Target, a bacterial methylmalonyl-CoA mutase (possibly a single domain): MGKDRRKEKMKVLMARFSLDGHDRGLLSIMSSFRDAGIEVVYIYFSDPKELAKVAEEEDADVIGLTSSMGQHLYIASTLLKVLNERRINAPVIIGGVIPTRDVPELLDMGIKKVFGPGSAPRDAVDFIYGLSI

Starting nanobody: EVQLLESGGGEVQPGGSLRLSCAASGFIFSSSPLSWYRQAPGKQREWVSVILTGGLTLYAESVKGRFTISRDNAKNTLYLQMSSLRAEDTAVYYCAKNERRNVWKPDYWGQGTLVTVKP

Folding the sequences together gives this model.
Amino acid sequence: MGKDRRKEKMKVLMARFSLDGHDRGLLSIMSSFRDAGIEVVYIYFSDPKELAKVAEEEDADVIGLTSSMGQHLYIASTLLKVLNERRINAPVIIGGVIPTRDVPELLDMGIKKVFGPGSAPRDAVDFIYGLSI
Amino acid sequence: EVQLLESGGGEVQPGGSLRLSCAASGFIFSSSPLSWYRQAPGKQREWVSVILTGGLTLYAESVKGRFTISRDNAKNTLYLQMSSLRAEDTAVYYCAKNERRNVWKPDYWGQGTLVTVKP
Repeated sequence: MGKDRRKEKMKVLMARFSLDGHDRGLLSIMSSFRDAGIEVVYIYFSDPKELAKVAEEEDADVIGLTSSMGQHLYIASTLLKVLNERRINAPVIIGGVIPTRDVPELLDMGIKKVFGPGSAPRDAVDFIYGLSI
Repeated sequence: EVQLLESGGGEVQPGGSLRLSCAASGFIFSSSPLSWYRQAPGKQREWVSVILTGGLTLYAESVKGRFTISRDNAKNTLYLQMSSLRAEDTAVYYCAKNERRNVWKPDYWGQGTLVTVKP
């Protein structure tokens, strides 16, 4: 049985829930992904249900969320519920300023990895490539 | 070894209330996400609610505002308080234990308890 897959690159859907367009950390992460050969699709969204639809339409391998002013639990719970309902298996990761006490709840929901403010962009790259193993 | 035993089902009038219980054993109760599911006649089993290890609660849209999930770690018991019951809430209700890091795929189920909302 051969691995006849035409997709040569991992594709990450990076999604921001915010009307505020400033996030220098996000730009650094996306640049590191691209330098590592990861295809990045970047969107803003207001409804996590729309994010699930875009991930399916783009055939995303990974969904990356950014933390936005304490709405991370709402966004993550709503998204992961919809992904489960639609049987979409793309792993979800989240980065940004996330309180330590919220990490267990995010992991329970099905978030695969939480990257705090001390995380280097390379940590995310390494994690994504570890998923394909 | 994991055991989940639901109780508290019965017949109730529309608009009424009912409290379901699920007695649990065979695992560290406070360290597992726990959920309620239900299955109406002729329908697929559907998720109702979950309580996470940190205490966050999530609800299916159809029951939000009417049902409350809670747990008593001292009694190893999960609860579902149901209010404003409707005919469409008629179903067998199941307690479920979830694997850590995947609350959407339960690994153990109870036998279920029947809730009937009469016309």

The site is mainly helical, with target Ser77, Leu80, Lys81 and Asn84 on one stretch and Glu105, Leu107, Asp108 and Met109 on another. The binder's CDR2 hydrogen-bonds to the two acidic residues, CDR3 spans both stretches, and framework Trp47 rests against target Lys81. All structures are computed, and each effect comes from a model's assessment of the predicted interface, not from measurement.

## Trial 1

Pro33→Lys in CDR1, with Asn102→Lys and Trp104→Ser in CDR3, is strongly disfavored by the calculation. In the starting baseline, binder Trp104 lies against target Leu80, Lys81 and Asn84, while the other two positions only graze Asp108. The variant has no reliable placement, plausibly because serine cannot cover the surface that the indole ring does.

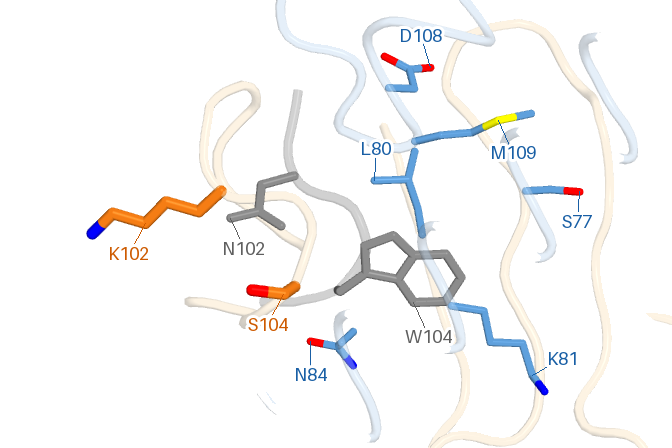
Trp104→Ser and Asn102→Lys overlaid on the baseline pose near target Lys81 and Asp108, with old side chains gray, new ones orange and target residues blue. Only one of the repeated predictions is pictured each time, with dashes for its possible hydrogen bonds; the text goes by what most predictions agree on, which may be fewer bonds.

## Trial 2

Predicted binding is reduced by the CDR3 mutations Arg101→Gly, Val103→Pro and Trp104→Phe. Baseline Arg101 touches target Leu107, and Val103 shares a backbone hydrogen bond with target Asp108. Proline lacks an amide hydrogen and restricts the backbone, so it may disrupt this pairing, though the variant's pose is too uncertain to tell.

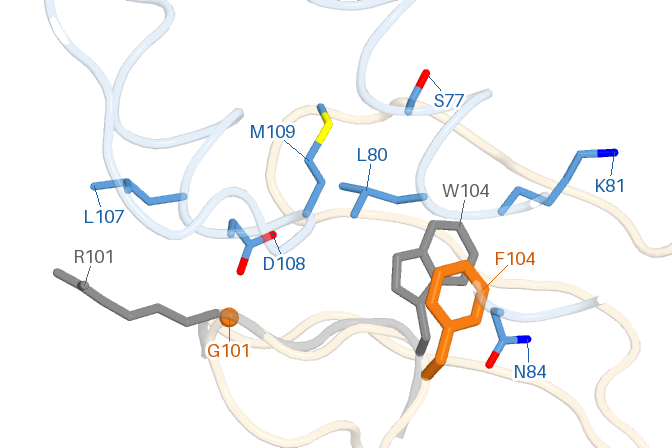
Trp104→Phe and Arg101→Gly with target Leu80, Lys81, Asn84 and Leu107.

## Trial 3

Thr53→Ile in CDR2 and Val103→Thr in CDR3 are predicted to weaken binding greatly. Both original residues hydrogen-bond to target Asp108 and sit against it. No dependable complex emerges. Isoleucine removes a hydroxyl beside an acidic group and threonine makes a packing side chain more polar, so either could contribute.

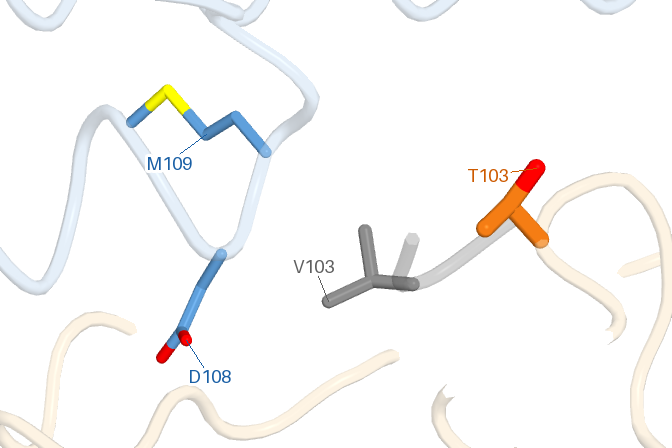
Val103→Thr overlaid on the baseline pose beside target Asp108 and Met109.

## Trial 4

With Leu56→Ile in CDR2 and Arg101→Gly and Val103→Ile in CDR3, predicted binding is essentially unchanged. The backbone bond to target Asp108 passes from binder position 103 to Gly101. Ile103 meets target Met109, and Ile56 meets target Leu73 and Glu105. Losses, including binder Leu58's contact with target Ser77, may offset these gains. The starting design remains the baseline.

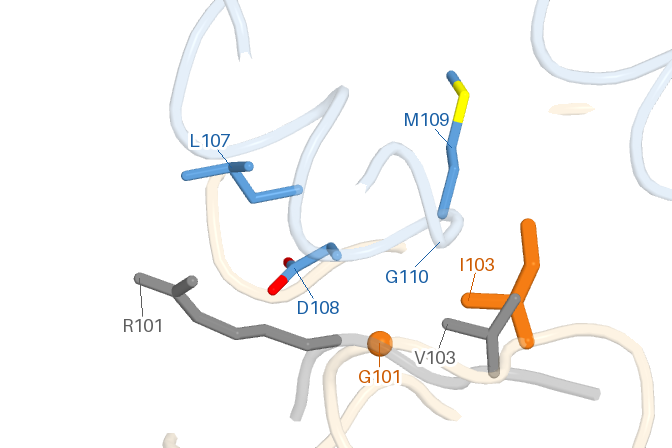
Arg101→Gly and Val103→Ile along target Leu107 to Gly110.

## Trial 5

Leu52→Lys in CDR2, with Val103→Lys and Trp104→Glu in CDR3, is predicted to destabilize the complex severely. Baseline Leu52 nestles against target Glu105, Asp108 and Met109. Three hydrophobic packing residues become charged, and the model cannot place the result with confidence. The cost of burying charge probably outweighs any attraction to nearby target residues.

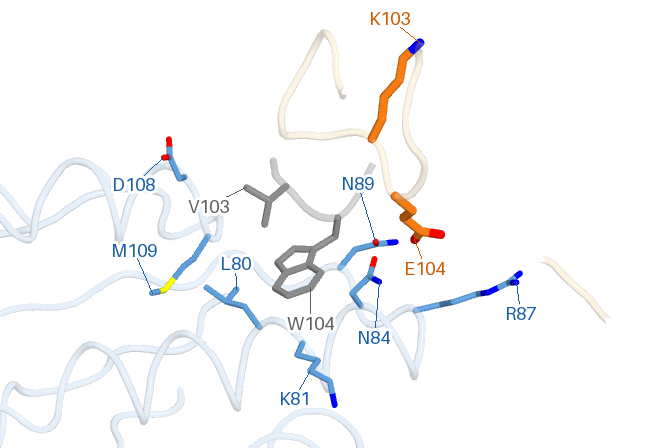
Trp104→Glu and Val103→Lys overlaid on the baseline pose near target Lys81, Asn84 and Asp108.

## Trial 6

The calculation favors Pro33→Met in CDR1 combined with Val103→Met and Trp104→Phe in CDR3. Met33 presses against target Asp108, which proline only grazed. Met103 reaches target Ser77, Leu80 and Met109, and its backbone pairs with Met109 instead of Asp108. Phe104 retains contact with target Lys81 and Asn84. A smaller ring may leave room for flexible methionine to fill the hydrophobic patch.

Elsewhere, target Lys81 gains a hydrogen bond to binder Tyr59's backbone and a salt bridge to binder Glu61, although that glutamate now approaches target Glu85. Binder Thr53 loses its bonds to Asp108. No mutation is isolated, and all three enter the baseline.

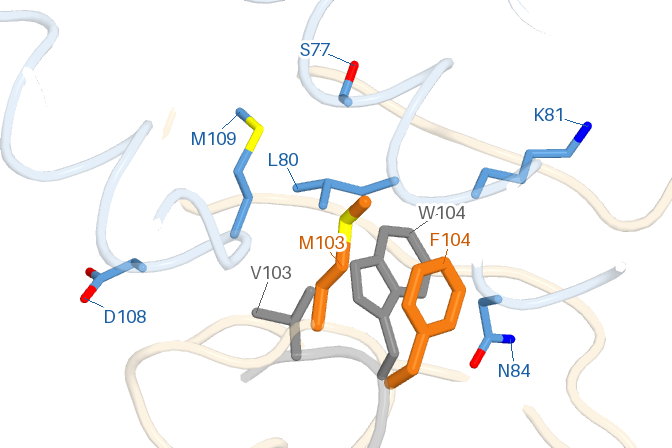
Trp104→Phe and Val103→Met with target Ser77, Leu80, Lys81, Asn84 and Met109.

## Trial 7

The CDR2 mutations Thr53→His, Gly55→Asn and Tyr59→Gln make the design far less likely to bind, by the model. Baseline Thr53 and Gly55 only brush target Glu105, and Tyr59 bonds to target Lys81 through its backbone. These contacts do not explain so large a loss, and the variant has no trustworthy pose.

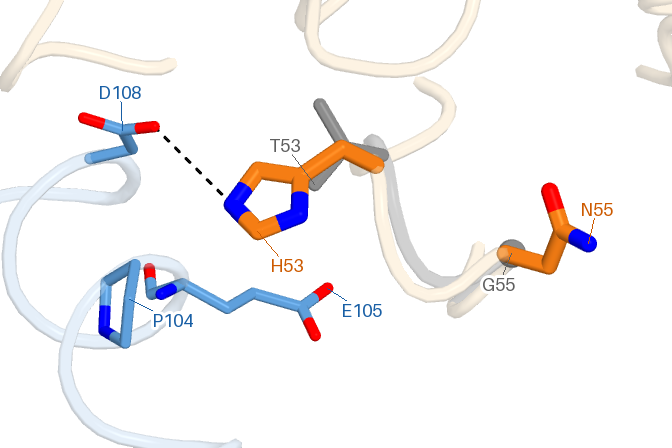
Thr53→His and Gly55→Asn near target Pro104, Glu105 and Asp108.

## Trial 8

Asn102→Leu and Phe104→Tyr in CDR3 sharply reduce predicted binding. Baseline Asn102 pairs backbones with target Asp108, while Phe104 lies on target Lys81 and Asn84. The variant's placement is uncertain. Leucine may favor a different loop shape, or tyrosine's hydroxyl may fit poorly.

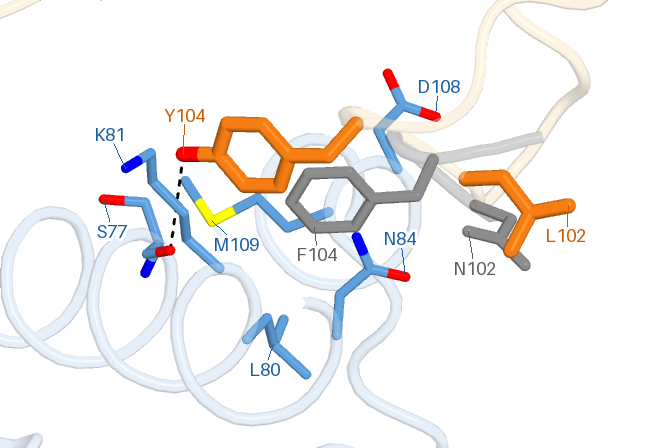
Phe104→Tyr and Asn102→Leu with target Lys81, Asn84 and Asp108.

## Trial 9

Leu52→Lys and Gly54→Tyr in CDR2 are heavily disfavored by the calculation. In the baseline, Leu52 contacts target Glu105 and Met109, and Gly54's backbone bonds to that same glutamate. No convincing pose results. Lysine may suit the nonpolar contact poorly, and tyrosine may crowd the loop.

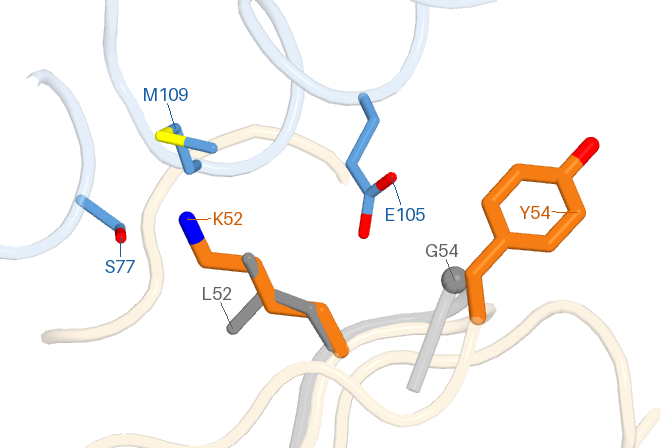
Leu52→Lys and Gly54→Tyr overlaid on the baseline pose near target Ser77, Glu105 and Met109.

## Trial 10

Leu52→Tyr and Leu58→Lys in CDR2, with Met103→Ser in CDR3, are predicted to weaken binding greatly. All three alter packing residues, and the pose becomes unreliable. Tyrosine adds bulk near target Met109, lysine puts positive charge where leucine touched target Lys81, and serine is probably too short to reach target Leu80.

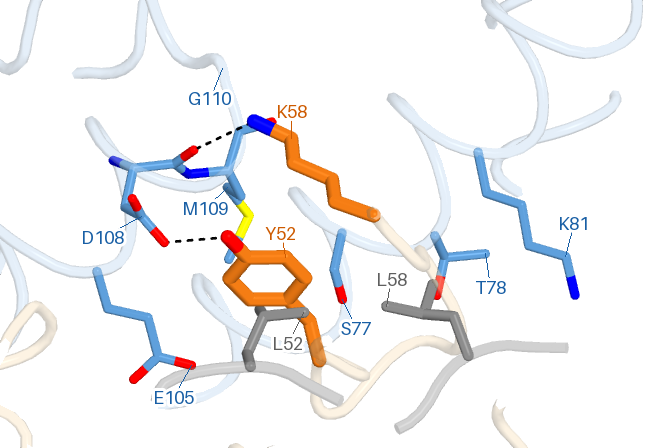
Leu52→Tyr and Leu58→Lys with target Ser77, Lys81, Glu105 and Met109.

## Trial 11

Met33→Asn in CDR1, with Arg100→Lys and Met103→Ile in CDR3, leaves predicted binding about the same. The pose, however, changes. Binder position 33 loses its packing against target Asp108, and position 100 its salt bridge to it. Ile103 instead meets target Met30, Val40 and Tyr42, pairing backbones with Val40. The result therefore says little about tolerance at the original site, and the baseline stays.

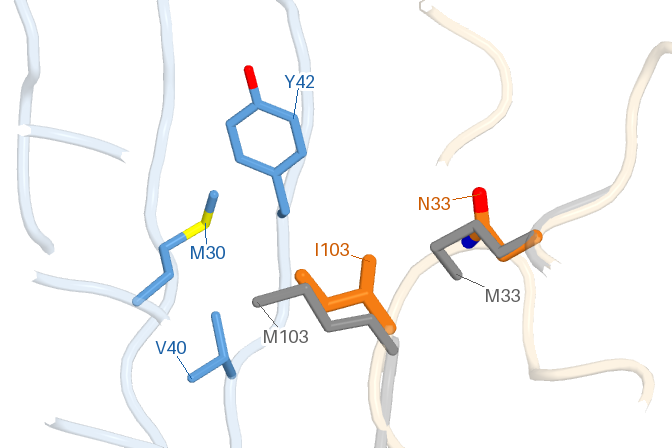
Met103→Ile and Met33→Asn near target Met30, Val40 and Tyr42, with the baseline binder overlaid on the variant's pose.

## Trial 12

The calculation strongly disfavors Ile28→Thr in CDR1 together with Arg101→Gly and Met103→Pro in CDR3. Baseline Arg101 and Met103 pair backbones with target Asp108 and Met109, respectively. As in trial 2, proline at 103 accompanies an unresolved pose, suggesting that it disturbs the pairing. Methionine's reach is also given up.

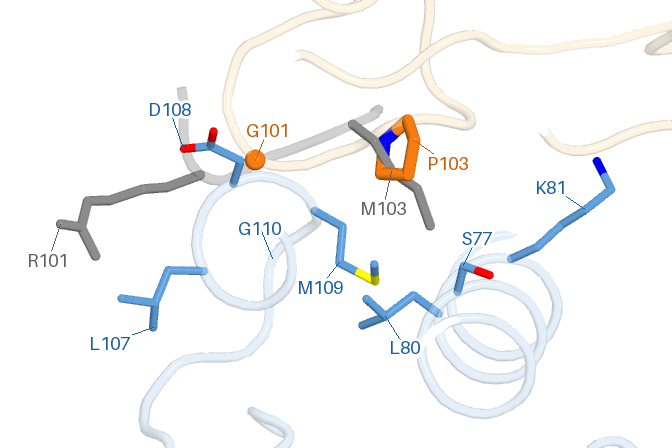
Met103→Pro and Arg101→Gly with target Leu80, Leu107, Asp108 and Met109.

## Trial 13

Leu58→Glu in CDR2, with Asn102→Ile and Phe104→Asn in CDR3, is predicted to destabilize the complex markedly. Baseline Leu58 and Phe104 both lean on target Lys81, and Asn102 bonds to target Asp108. The model settles on no clear arrangement. Glutamate could attract the lysine, but losing nonpolar cover for its long side chain may matter more.

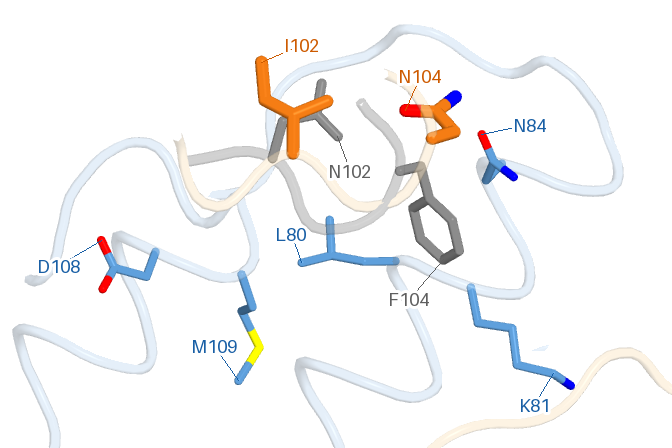
Phe104→Asn and Asn102→Ile overlaid on the baseline pose near target Lys81, Asn84 and Asp108.

## Trial 14

Ile28→Thr in CDR1 and Leu56→Ile in CDR2 improve predicted binding. Where Leu56 only skims target Leu73, Tyr74 and Ser77, Ile56 settles against Leu73, perhaps because its branching fits better. Binder Glu61 also sits clear of target Glu85 in this structure. Position 28 makes no steady contact before or after, but an indirect contribution is possible. Both mutations join the baseline.

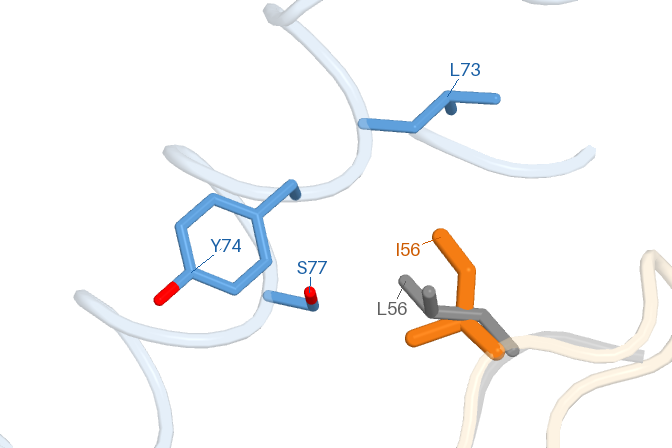
Leu56→Ile beside target Leu73, Tyr74 and Ser77.

## Trial 15

With Thr53→Asn in CDR2 and Arg100→His in CDR3, the design is much less likely to bind, by the model. Arg100's salt bridge to target Asp108 gives way to a glancing contact from the shorter, mostly neutral histidine. Position 53 still only brushes target Glu105, and binder Leu52 loses target Met109. The lost charge pair is a plausible cause, though not an isolated one.

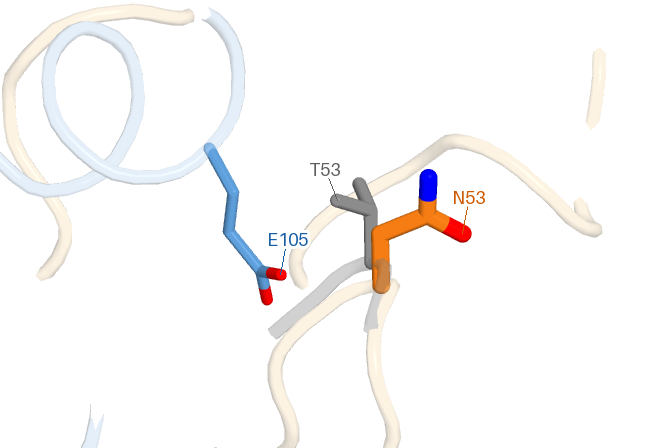
Thr53→Asn beside target Glu105.

## Trial 16

The CDR3 mutations Asn98→Pro, Arg101→Gly and Pro106→Ala are predicted to strengthen binding. Gly101 gives up arginine's contact with target Leu107 but keeps the backbone bond to Asp108. Binder positions 98 and 106 make no lasting target contact in either design.

Binder Met33 gains target Glu105 and Met109, while binder Leu52 loses Met109, and the backbone bond to Glu105 shifts from binder Gly54 to Thr53. Altered loop geometry may seat the nanobody better. All three mutations are carried forward.

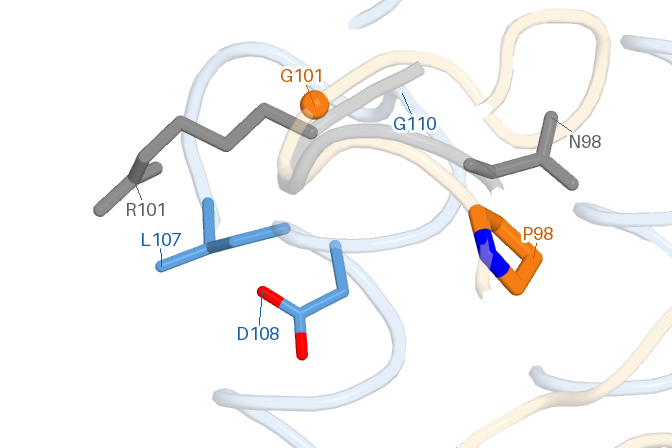
Arg101→Gly and Asn98→Pro with target Leu107, Asp108 and Gly110.

## Trial 17

Predicted binding is greatly reduced by Thr53→His in CDR2 and Gly101→Arg in CDR3. Arg101 regains target Leu107, and Gly54 its bond to target Glu105. His53 keeps its backbone bond to that glutamate but loses threonine's side-chain bond, and binder Met33 loses contact with it too. Since earlier baselines tolerate Arg101, histidine is the likelier cause.

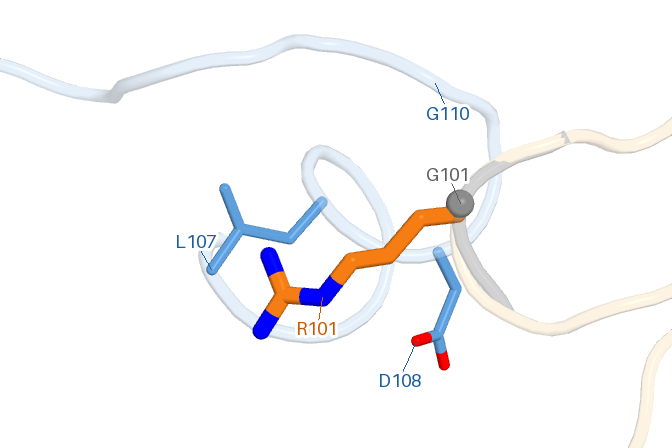
Gly101→Arg with target Leu107, Asp108 and Gly110.

## Final design

The best design comes from trial 16: EVQLLESGGGEVQPGGSLRLSCAASGFTFSSSMLSWYRQAPGKQREWVSVILTGGITLYAESVKGRFTISRDNAKNTLYLQMSSLRAEDTAVYYCAKPERGNMFKADYWGQGTLVTVKP

It carries Ile28→Thr, Pro33→Met, Leu56→Ile, Asn98→Pro, Arg101→Gly, Val103→Met, Trp104→Phe and Pro106→Ala. Its interface is confidently modelled, and predicted binding is greatly improved over the start.

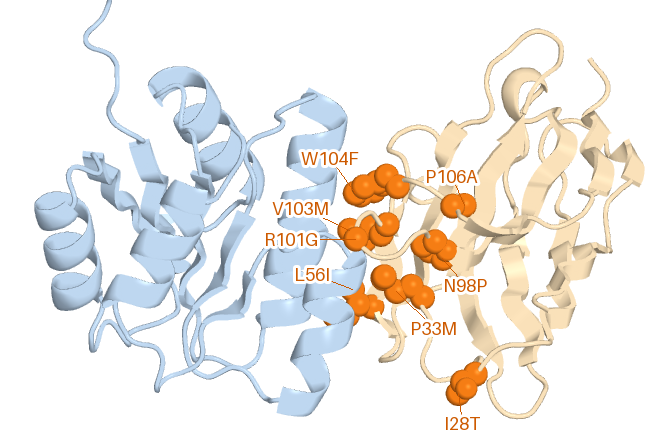
The final complex, with the target pale blue, the binder pale orange and side chains that differ from the start as orange spheres.

## What the target wants

The predictions favor a CDR3 whose backbone at positions 101 to 103 pairs with target Asp108 and Met109. Glycine suffices at 101. A long, nonpolar methionine at 103 reaches target Leu80 and Met109, while phenylalanine at 104 covers target Leu80, Lys81 and Asn84.

Hydrophobic binder residues Met33, Trp47, Leu52, Ile56 and Leu58 extend the packing. Binder Thr53 offers a small hydroxyl side chain to target Glu105. Binder Tyr59's backbone and Glu61's carboxylate hold target Lys81, although Glu61 again lies near target Glu85 in the final model.

The calculation disfavors variants with charge at binder positions 52 or 58, proline at 103, a nonaromatic polar residue at 104, or any tested replacement of Thr53 or Asn102. Each of these changes is tested alongside others, so the warnings are patterns rather than isolated effects.